Engineer: What is the target?

Analyst: It is a DUF3316 domain-containing protein from Vibrio, possibly just one domain of it, and the binder is a nanobody. Every effect on binding described here, like every structure, comes from prediction and not from an experiment.

Engineer: Here is the target: MKKVTTTLLASAGLIFASTSWAALQTPPPNYTFTTKHYSKTTELYGSQQAAYDAGVVLLANLQAASPQELKAKFNVIAYDPTETNSIELKDGAEISTKVIIDEQGDTRYQGVVKVGYQYLKRDENS

And here is the starting nanobody: QVQLQESGGGTVQPGGSLKLSCSAAPESLSSGNLVGWFRQAPGQEREFVAGIWWDTGRTYYADSVKGRFTISRDNAMNAVYLQMNSVKAEDTAVYYCAAFRLTGSSPSRRSIAYWGQGTQVTVSS

Predicted complex (target, then binder):
């Protein structure tokens, strides 16, 4: 579900909802934004709904993770606090399920969570 | 803007029961939110406990609490509850209420989450 809709009217004092829809970020001097993707699968389940639900739980845990935890989970190499503290998930994560025929010939289901993340990387010439 | 406030924590014996409450104000929770509970024991990462999809009422549980804990909501009171039954020593933790947007409708680069301050649950004999 959503929806906090940011309304942009012609005026000073624009209020961005807790979801800052309209803001474009500019990196600080000597840094560039890096965007990457992360994919993780769940255990196997006997139903598609159970697999999807496991995906929801997996995503909830990712959203609760600190930048330091995300650094470890995503294997981000970060040399300074600006890089580490900038690690964040992007909105628009995807949860899907895939069908697997196991070794016994039975149908199993697995949740698949895909999410983008972003962090600052220090420029080489700085 | 949502502020979350937990209550109901305390000490309970193994096998006992406890009910946690979380209220949201001043704005009501809305569609697209998973609302629920995380917990953190000393020296461990926060972990998901239970959640409820605000618009549908669909519930989600960590495997470790399935069958023992029940999450519920009260839309009129803008509140979420966690009924903890058959508690175990490993349930000892600070319990945090949280509200997340899990399925994005926003082109925002950031995920937004609201957290309560936490309430201590201690299971001791």
């Amino acid at each position: 579900m959503k929806k906090v809709t940011t309304t942009l009217l012609a005026s000073a004092g624009l209020i961005f909802a807790s979801t800052s829809w309209a803001a474009l970020q500019t990196p600080p001097p000597n840094y560039t934004f890096t965007t990457k993707h992360y994919s993780k699968t769940t255990e196997l389940y006997g139903s598609q709904q159970a697999a999807y639900d496991a995906g929801v739980v997996l995503l909830a845990n990712l959203q609760a993770a600190s930048p330091q935890e995300l650094k470890a989970k995503f294997n981000v190499i970060a040399y300074d606090p600006t890089e580490t503290n900038s690690i964040e998930l992007k909105d628009g994560a995807e949860i899907s399920t895939k069908v697997i025929i196991d070794e016994q010939g039975d149908t199993r289901y697995q949740g698949v969570v895909k999410v983008g993340y972003q962090y600052l990387k220090r420029d080489e010439n700085s | 803007q949502v502020q979350l406030q937990e209550s109901g924590g305390g000490t309970v014996q193994p096998g006992g029961s406890l009910k946690l409450s979380c209220s949201a104000a001043p704005e009501s929770l809305s569609s697209g939110n998973l609302v629920g509970w995380f917990r953190q024991a000393p020296g461990q990462e926060r972990e998901f406990v239970a959640g409820i999809w605000w618009d549908t009422g669909r519930t989600y549980y960590a495997d470790s609490v399935k069958g023992r804990f029940t999450i519920s909501r009260d839309n009129a009171m803008n509140a979420v509850y966690l009924q903890m039954n058959s508690v175990k020593a490993e349930d000892t933790a600070v319990y945090y209420c949280a509200a997340f947007r899990l399925t994005g409708s926003s082109p925002s680069r950031r995920s937004i989450a609201y957290w309560g301050q936490g309430t201590q649950v201690t299971v001791s004999s």

Numbering is sequential along each chain, with no antibody scheme. Where is the site?

Analyst: It is mostly a helical surface, from target Q49 to A64, with E69 and a loop around E88 nearby. The binder's framework residues F38, F48 and W115 cover target V57, A60 and A64 between them. In CDR2, R58 forms a salt bridge with target D53, and Y60 lies against D53 and V56. CDR3 reaches target L59, Q63 and E88. This design is our first reference, and a mutant replaces the reference only by outranking it.

Engineer: What does L102V do to the binder?

Analyst: It is predicted to bind far more weakly. In CDR3, L102 rests against target L59 and Q63, whereas the valine mutant has no reliable pose. Valine is also hydrophobic, but it is shorter and branches next to the backbone, so it may fail to reach the surface or may distort the loop.

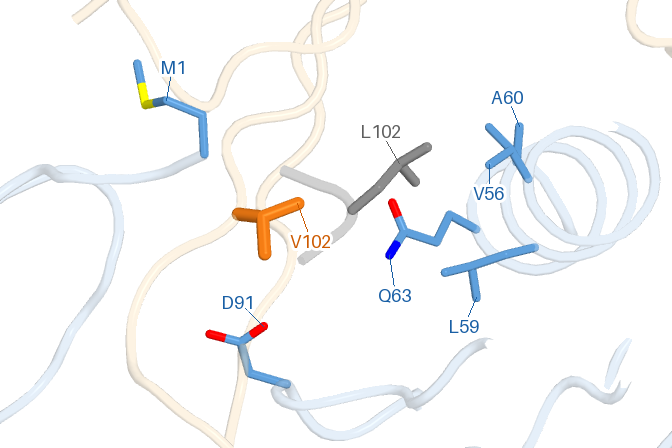
L102V is overlaid on the earlier pose near target V56, L59, A60 and Q63, with the old side chain gray, the new one orange and target residues blue. The close-ups each come from a single predicted structure, whose polar contacts are dashed; only those that persist from model to model count as bonds in the text.

Engineer: And R110N?

Analyst: The ranking is essentially unchanged, so the reference stays. R110 in CDR3 forms a salt bridge with target E88, while asparagine finds no lasting contact. The pose shifts and binder R109 comes against E88, which may make up for the loss.

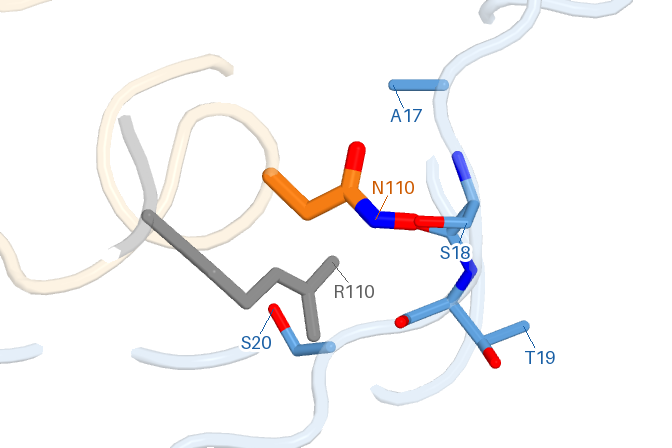
R110N is shown with the old binder overlaid on the new pose, near target A17, S18, T19 and S20.

Engineer: How about L34H+Y60D?

Analyst: This mutant ranks far worse. L34 in CDR1 only grazes target A60, Y60 covers target D53 and V56, and with both replaced the binder cannot be placed with confidence. Trading a ring for an acid beside the acidic D53 is a plausible cause, though the histidine could also contribute.

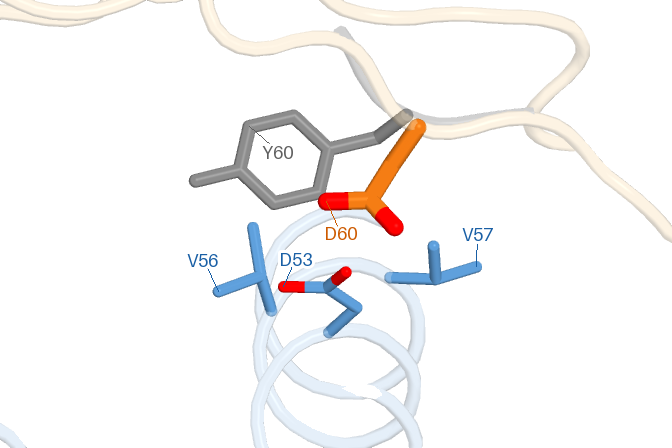
Y60D is overlaid on the earlier pose beside target D53, V56 and V57.

Engineer: What happens with G32T+S105L?

Analyst: It is a much poorer predicted binder. G32 in CDR1 has no stable contact, and S105 in CDR3 just brushes target D91. The mutant yields no dependable pose, which such marginal contacts do not explain.

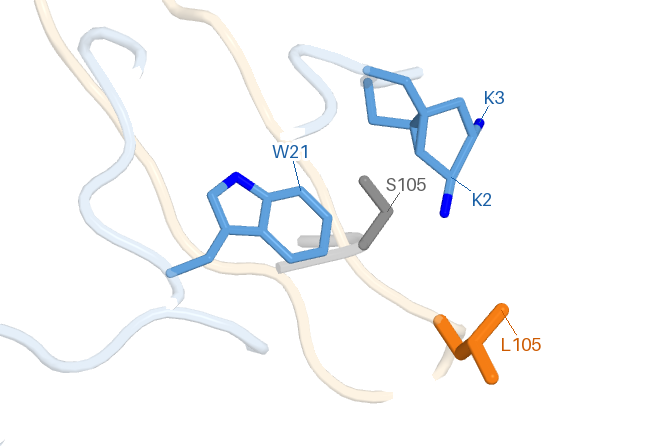
S105L is overlaid on the earlier pose near target K2, K3 and W21.

Engineer: What about L34F alone?

Analyst: Predicted binding is about the same, and it is not kept. Where leucine skims target A60, phenylalanine settles against target V56 in a shifted pose. A ring suits that nonpolar patch, but an added contact need not be a net gain.

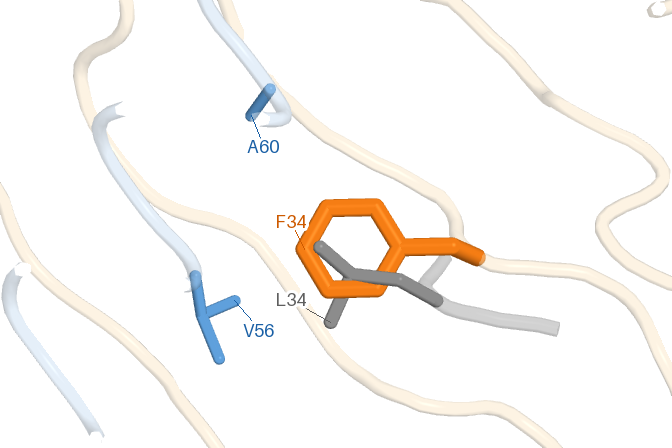
L34F is shown beside target V56 and A60.

Engineer: And L102M+S106L?

Analyst: It ranks level with the reference, which stays. M102 keeps the contact with target L59 but not the packing on Q63. Position 106, also in CDR3, goes from brushing target D91 to lying against target W21, and the shifted pose brings binder R109 onto D91. Set beside the valine result, this suggests that 102 needs a hydrophobic side chain with enough reach, although S106L could be masking a cost.

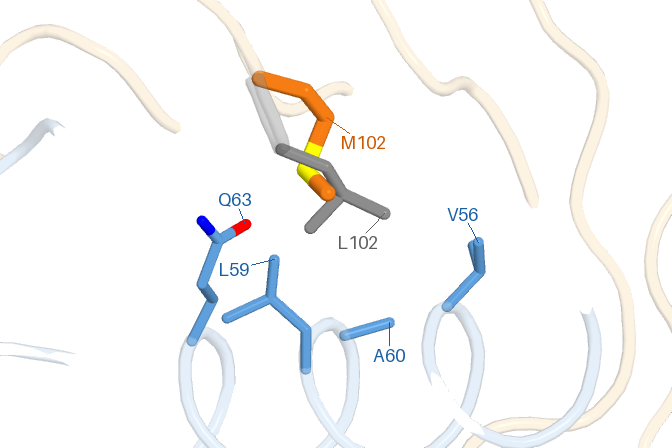
L102M is shown among target V56, L59, A60 and Q63.

Engineer: How does N33H+R110Y fare?

Analyst: The pair is computed to be strongly unfavorable. N33 in CDR1 has no regular contact, R110 pairs with target E88, and the mutant has no trustworthy pose. R110N gives up that salt bridge harmlessly, so the tyrosine's bulk or the histidine is the likelier cause.

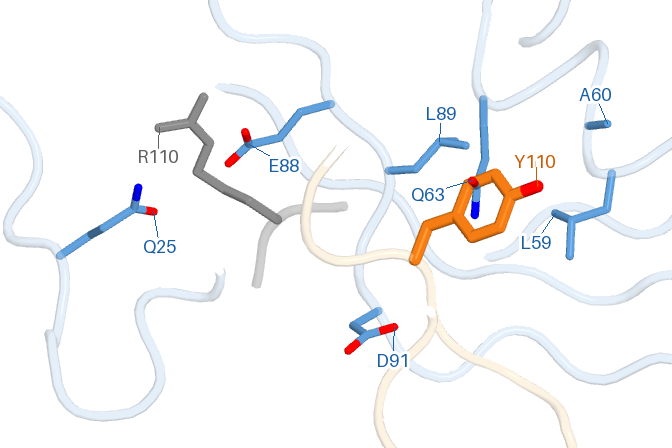
R110Y is overlaid on the earlier pose near target Q63, E88, L89 and D91.

Engineer: What about T103R+P107S?

Analyst: That mutant ranks worse. Neither CDR3 position holds a contact with the target before or after, yet the pose moves. The loop's shape may be changing, but the contacts give no explanation.

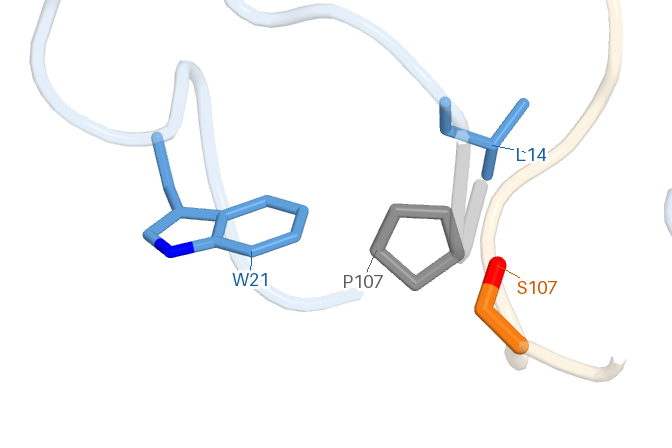
P107S is shown near target L14 and W21.

Engineer: And F100W+P107G?

Analyst: It is predicted to bind more tightly and becomes the reference. In CDR3, F100 leans on target Q63, whereas W100 lies over target A60, and the pose shifts to bring binder S111 against Q63. Position 107 touches nothing either way. Alanine's small side chain leaves room for a broad ring, and glycine may let the loop adjust, but the credit belongs to the pair.

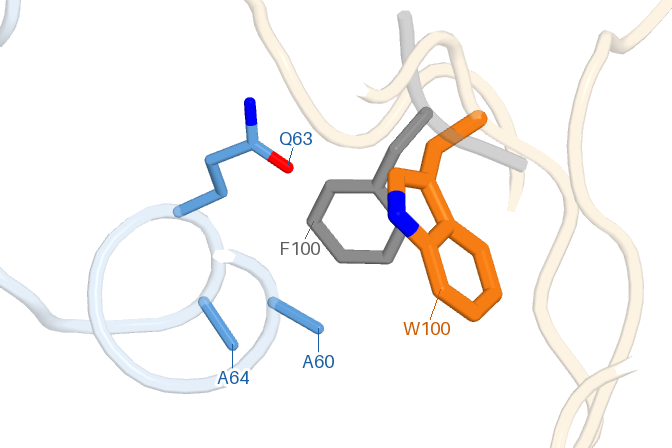
F100W is shown beside target A60, Q63 and A64.

Engineer: What does S108G+R110N do on that background?

Analyst: It is a better predicted binder, so both substitutions carry forward. Position 108 in CDR3 only skims target E88 and L89 as either residue. R110 has no stable contact in this background, and neither does N110. The gains lie elsewhere: binder W100 hydrogen-bonds to target Q63, and binder I112 packs against it. Smaller residues may help the loop settle, though neither is tested alone on this reference.

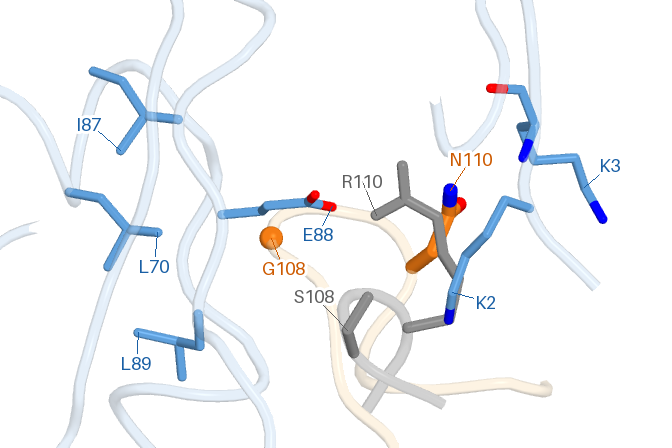
S108G+R110N is shown with the old binder overlaid on the new pose, near target I87, E88 and L89.

Engineer: How about R109F?

Analyst: It is predicted to bind more weakly. R109 in CDR3 has no lasting contact here, while phenylalanine nestles against target L59, A93 and I95 and makes backbone hydrogen bonds with G92 and A93. Binder N110 also gains contacts with target Q63 and D91. But the pose shifts, binder L102 loses its packing on target V56 and its backbone bond to Q63, and binder S106 loses its backbone bond to D91. The ring suits the greasy patch, yet apparently displaces something more valuable.

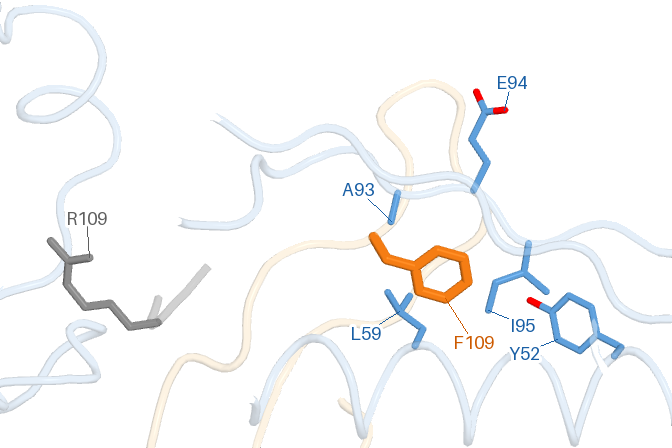
R109F is shown with the old binder overlaid on the new pose, near target Y52, L59, A93 and I95.

Engineer: And Y60R+S111Q?

Analyst: It ranks much worse. The binder adopts a different pose, in which R60 leaves target D53 and V56 to hydrogen-bond with Y45 and lie against A54 and V57. Position 111 in CDR3 goes from packing on target Q63 to grazing D91. Both mutants that replace Y60 fare badly, hinting that its ring helps position the binder, but each carries a second substitution.

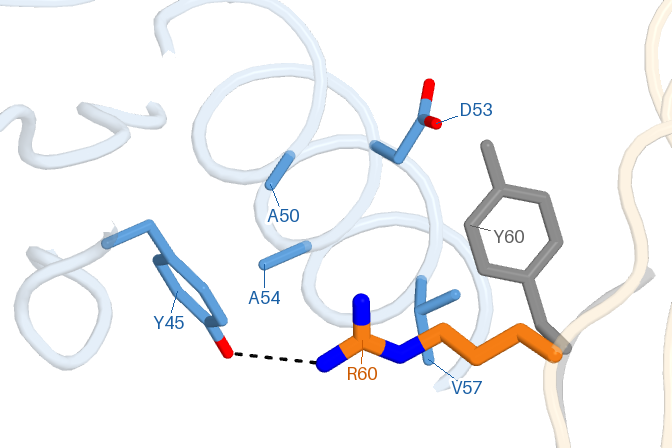
Y60R is shown with the old binder overlaid on the new pose, near target Y45, D53, A54 and V57.

Engineer: What happens with S111R?

Analyst: It is computed to be favorable and becomes the reference. Serine packs on target Q63, while arginine only brushes Q63 and E88. As the pose shifts, binder N110 packs against and hydrogen-bonds to Q63, and pairs its backbone with that of target L89, although binder S106 loses its bond to D91. The benefit therefore seems indirect. A positive charge near E88 may help, but no salt bridge from R111 appears.

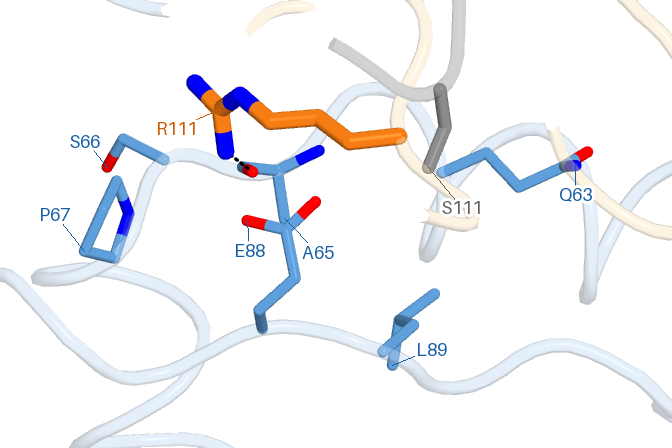
S111R is shown near target Q63, E88 and L89.

Engineer: What about T59P+T103R?

Analyst: It is a poorer predicted binder. Position 59 in CDR2 stays out of contact. T103 lightly touches target Q63, D91 and G92, and arginine keeps none of that. In the shifted pose, binder W100 loses its hydrogen bond to Q63, and binder N110 loses its packing there and its backbone bond with target L89.

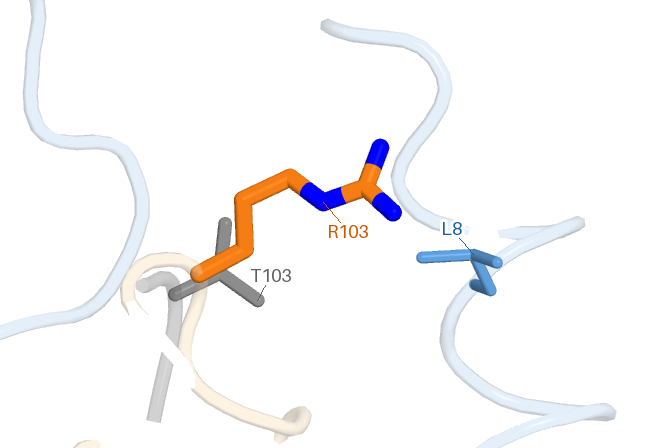
T103R is shown with the old binder overlaid on the new pose, near target L8.

Engineer: And T103R by itself?

Analyst: It ranks far worse. Again the arginine finds no partner and the pose moves. Binder R101 and L102 lose their backbone bonds to target Q63, and N110 loses its bond with target L89. All the mutants with this arginine rank lower, so a long, charged side chain here probably disturbs the loop. The contacts leave it unclear why the drop is smaller with T59P.

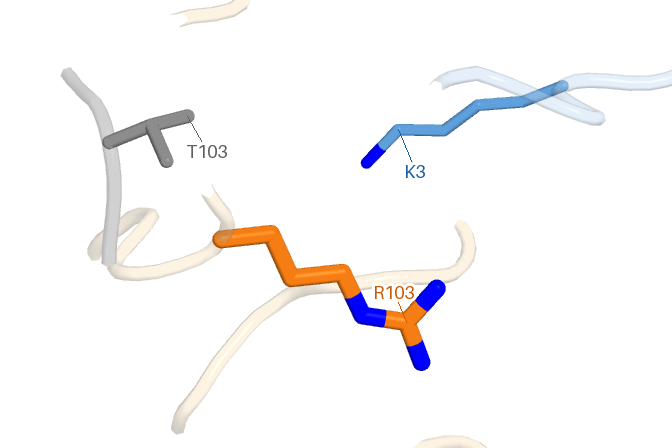
T103R is shown with the old binder overlaid on the new pose, near target K3.

Engineer: How does W53F fare?

Analyst: It is computed to be about neutral, so the reference stays. Neither ring at this CDR2 position makes steady contact with the target, which fits the lack of effect.

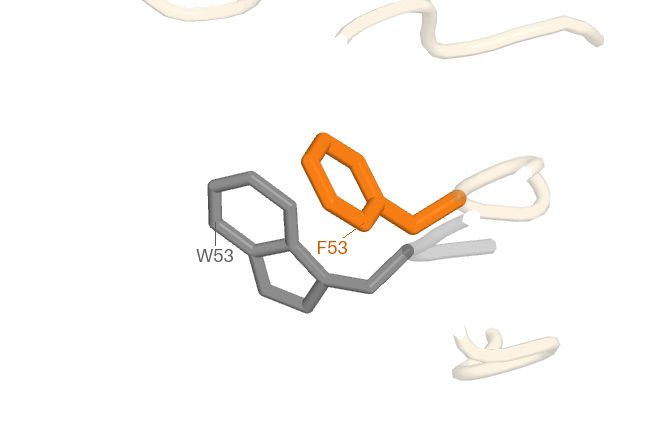
W53F is shown with no target residue close enough to be drawn.

Engineer: Which design comes out best overall?

Analyst: The one with F100W+P107G+S108G+R110N+S111R, all in CDR3. It ranks far better than the start, and its interface is predicted with confidence. Its sequence is: QVQLQESGGGTVQPGGSLKLSCSAAPESLSSGNLVGWFRQAPGQEREFVAGIWWDTGRTYYADSVKGRFTISRDNAMNAVYLQMNSVKAEDTAVYYCAAWRLTGSSGGRNRIAYWGQGTQVTVSS

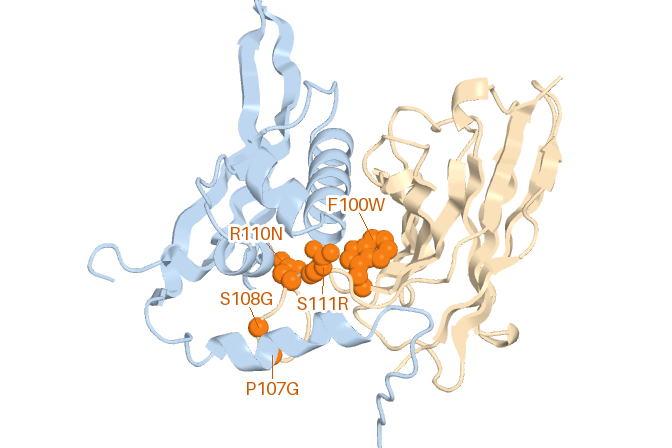
The whole final complex is shown with the target pale blue, the binder pale orange and the side chains that differ from the start as orange spheres.

Engineer: So what does this target want from a binder?

Analyst: The predictions favor aromatic cover over target V57, A60 and A64, supplied by binder F38, F48, W100 and W115. They favor a hydrophobic residue with leucine's reach at 102, against target V56, L59 and I95. The best design also keeps R58 paired with target D53, and Y60 over D53 and V56.

Target Q63 is the polar hub, hydrogen-bonding with binder W100, R101, L102, N110 and I112, often through their backbones. Binder G108 and N110 also pair with the target backbone at D91 and L89. Glycines at 107 and 108, asparagine at 110 and arginine at 111 appear to support this arrangement together.

The predictions disfavor valine at 102, arginine at 103, phenylalanine at 109 and, less certainly, charged replacements for Y60. Above all, they disfavor changes that disturb how CDR3 holds target Q63, even when new contacts appear elsewhere.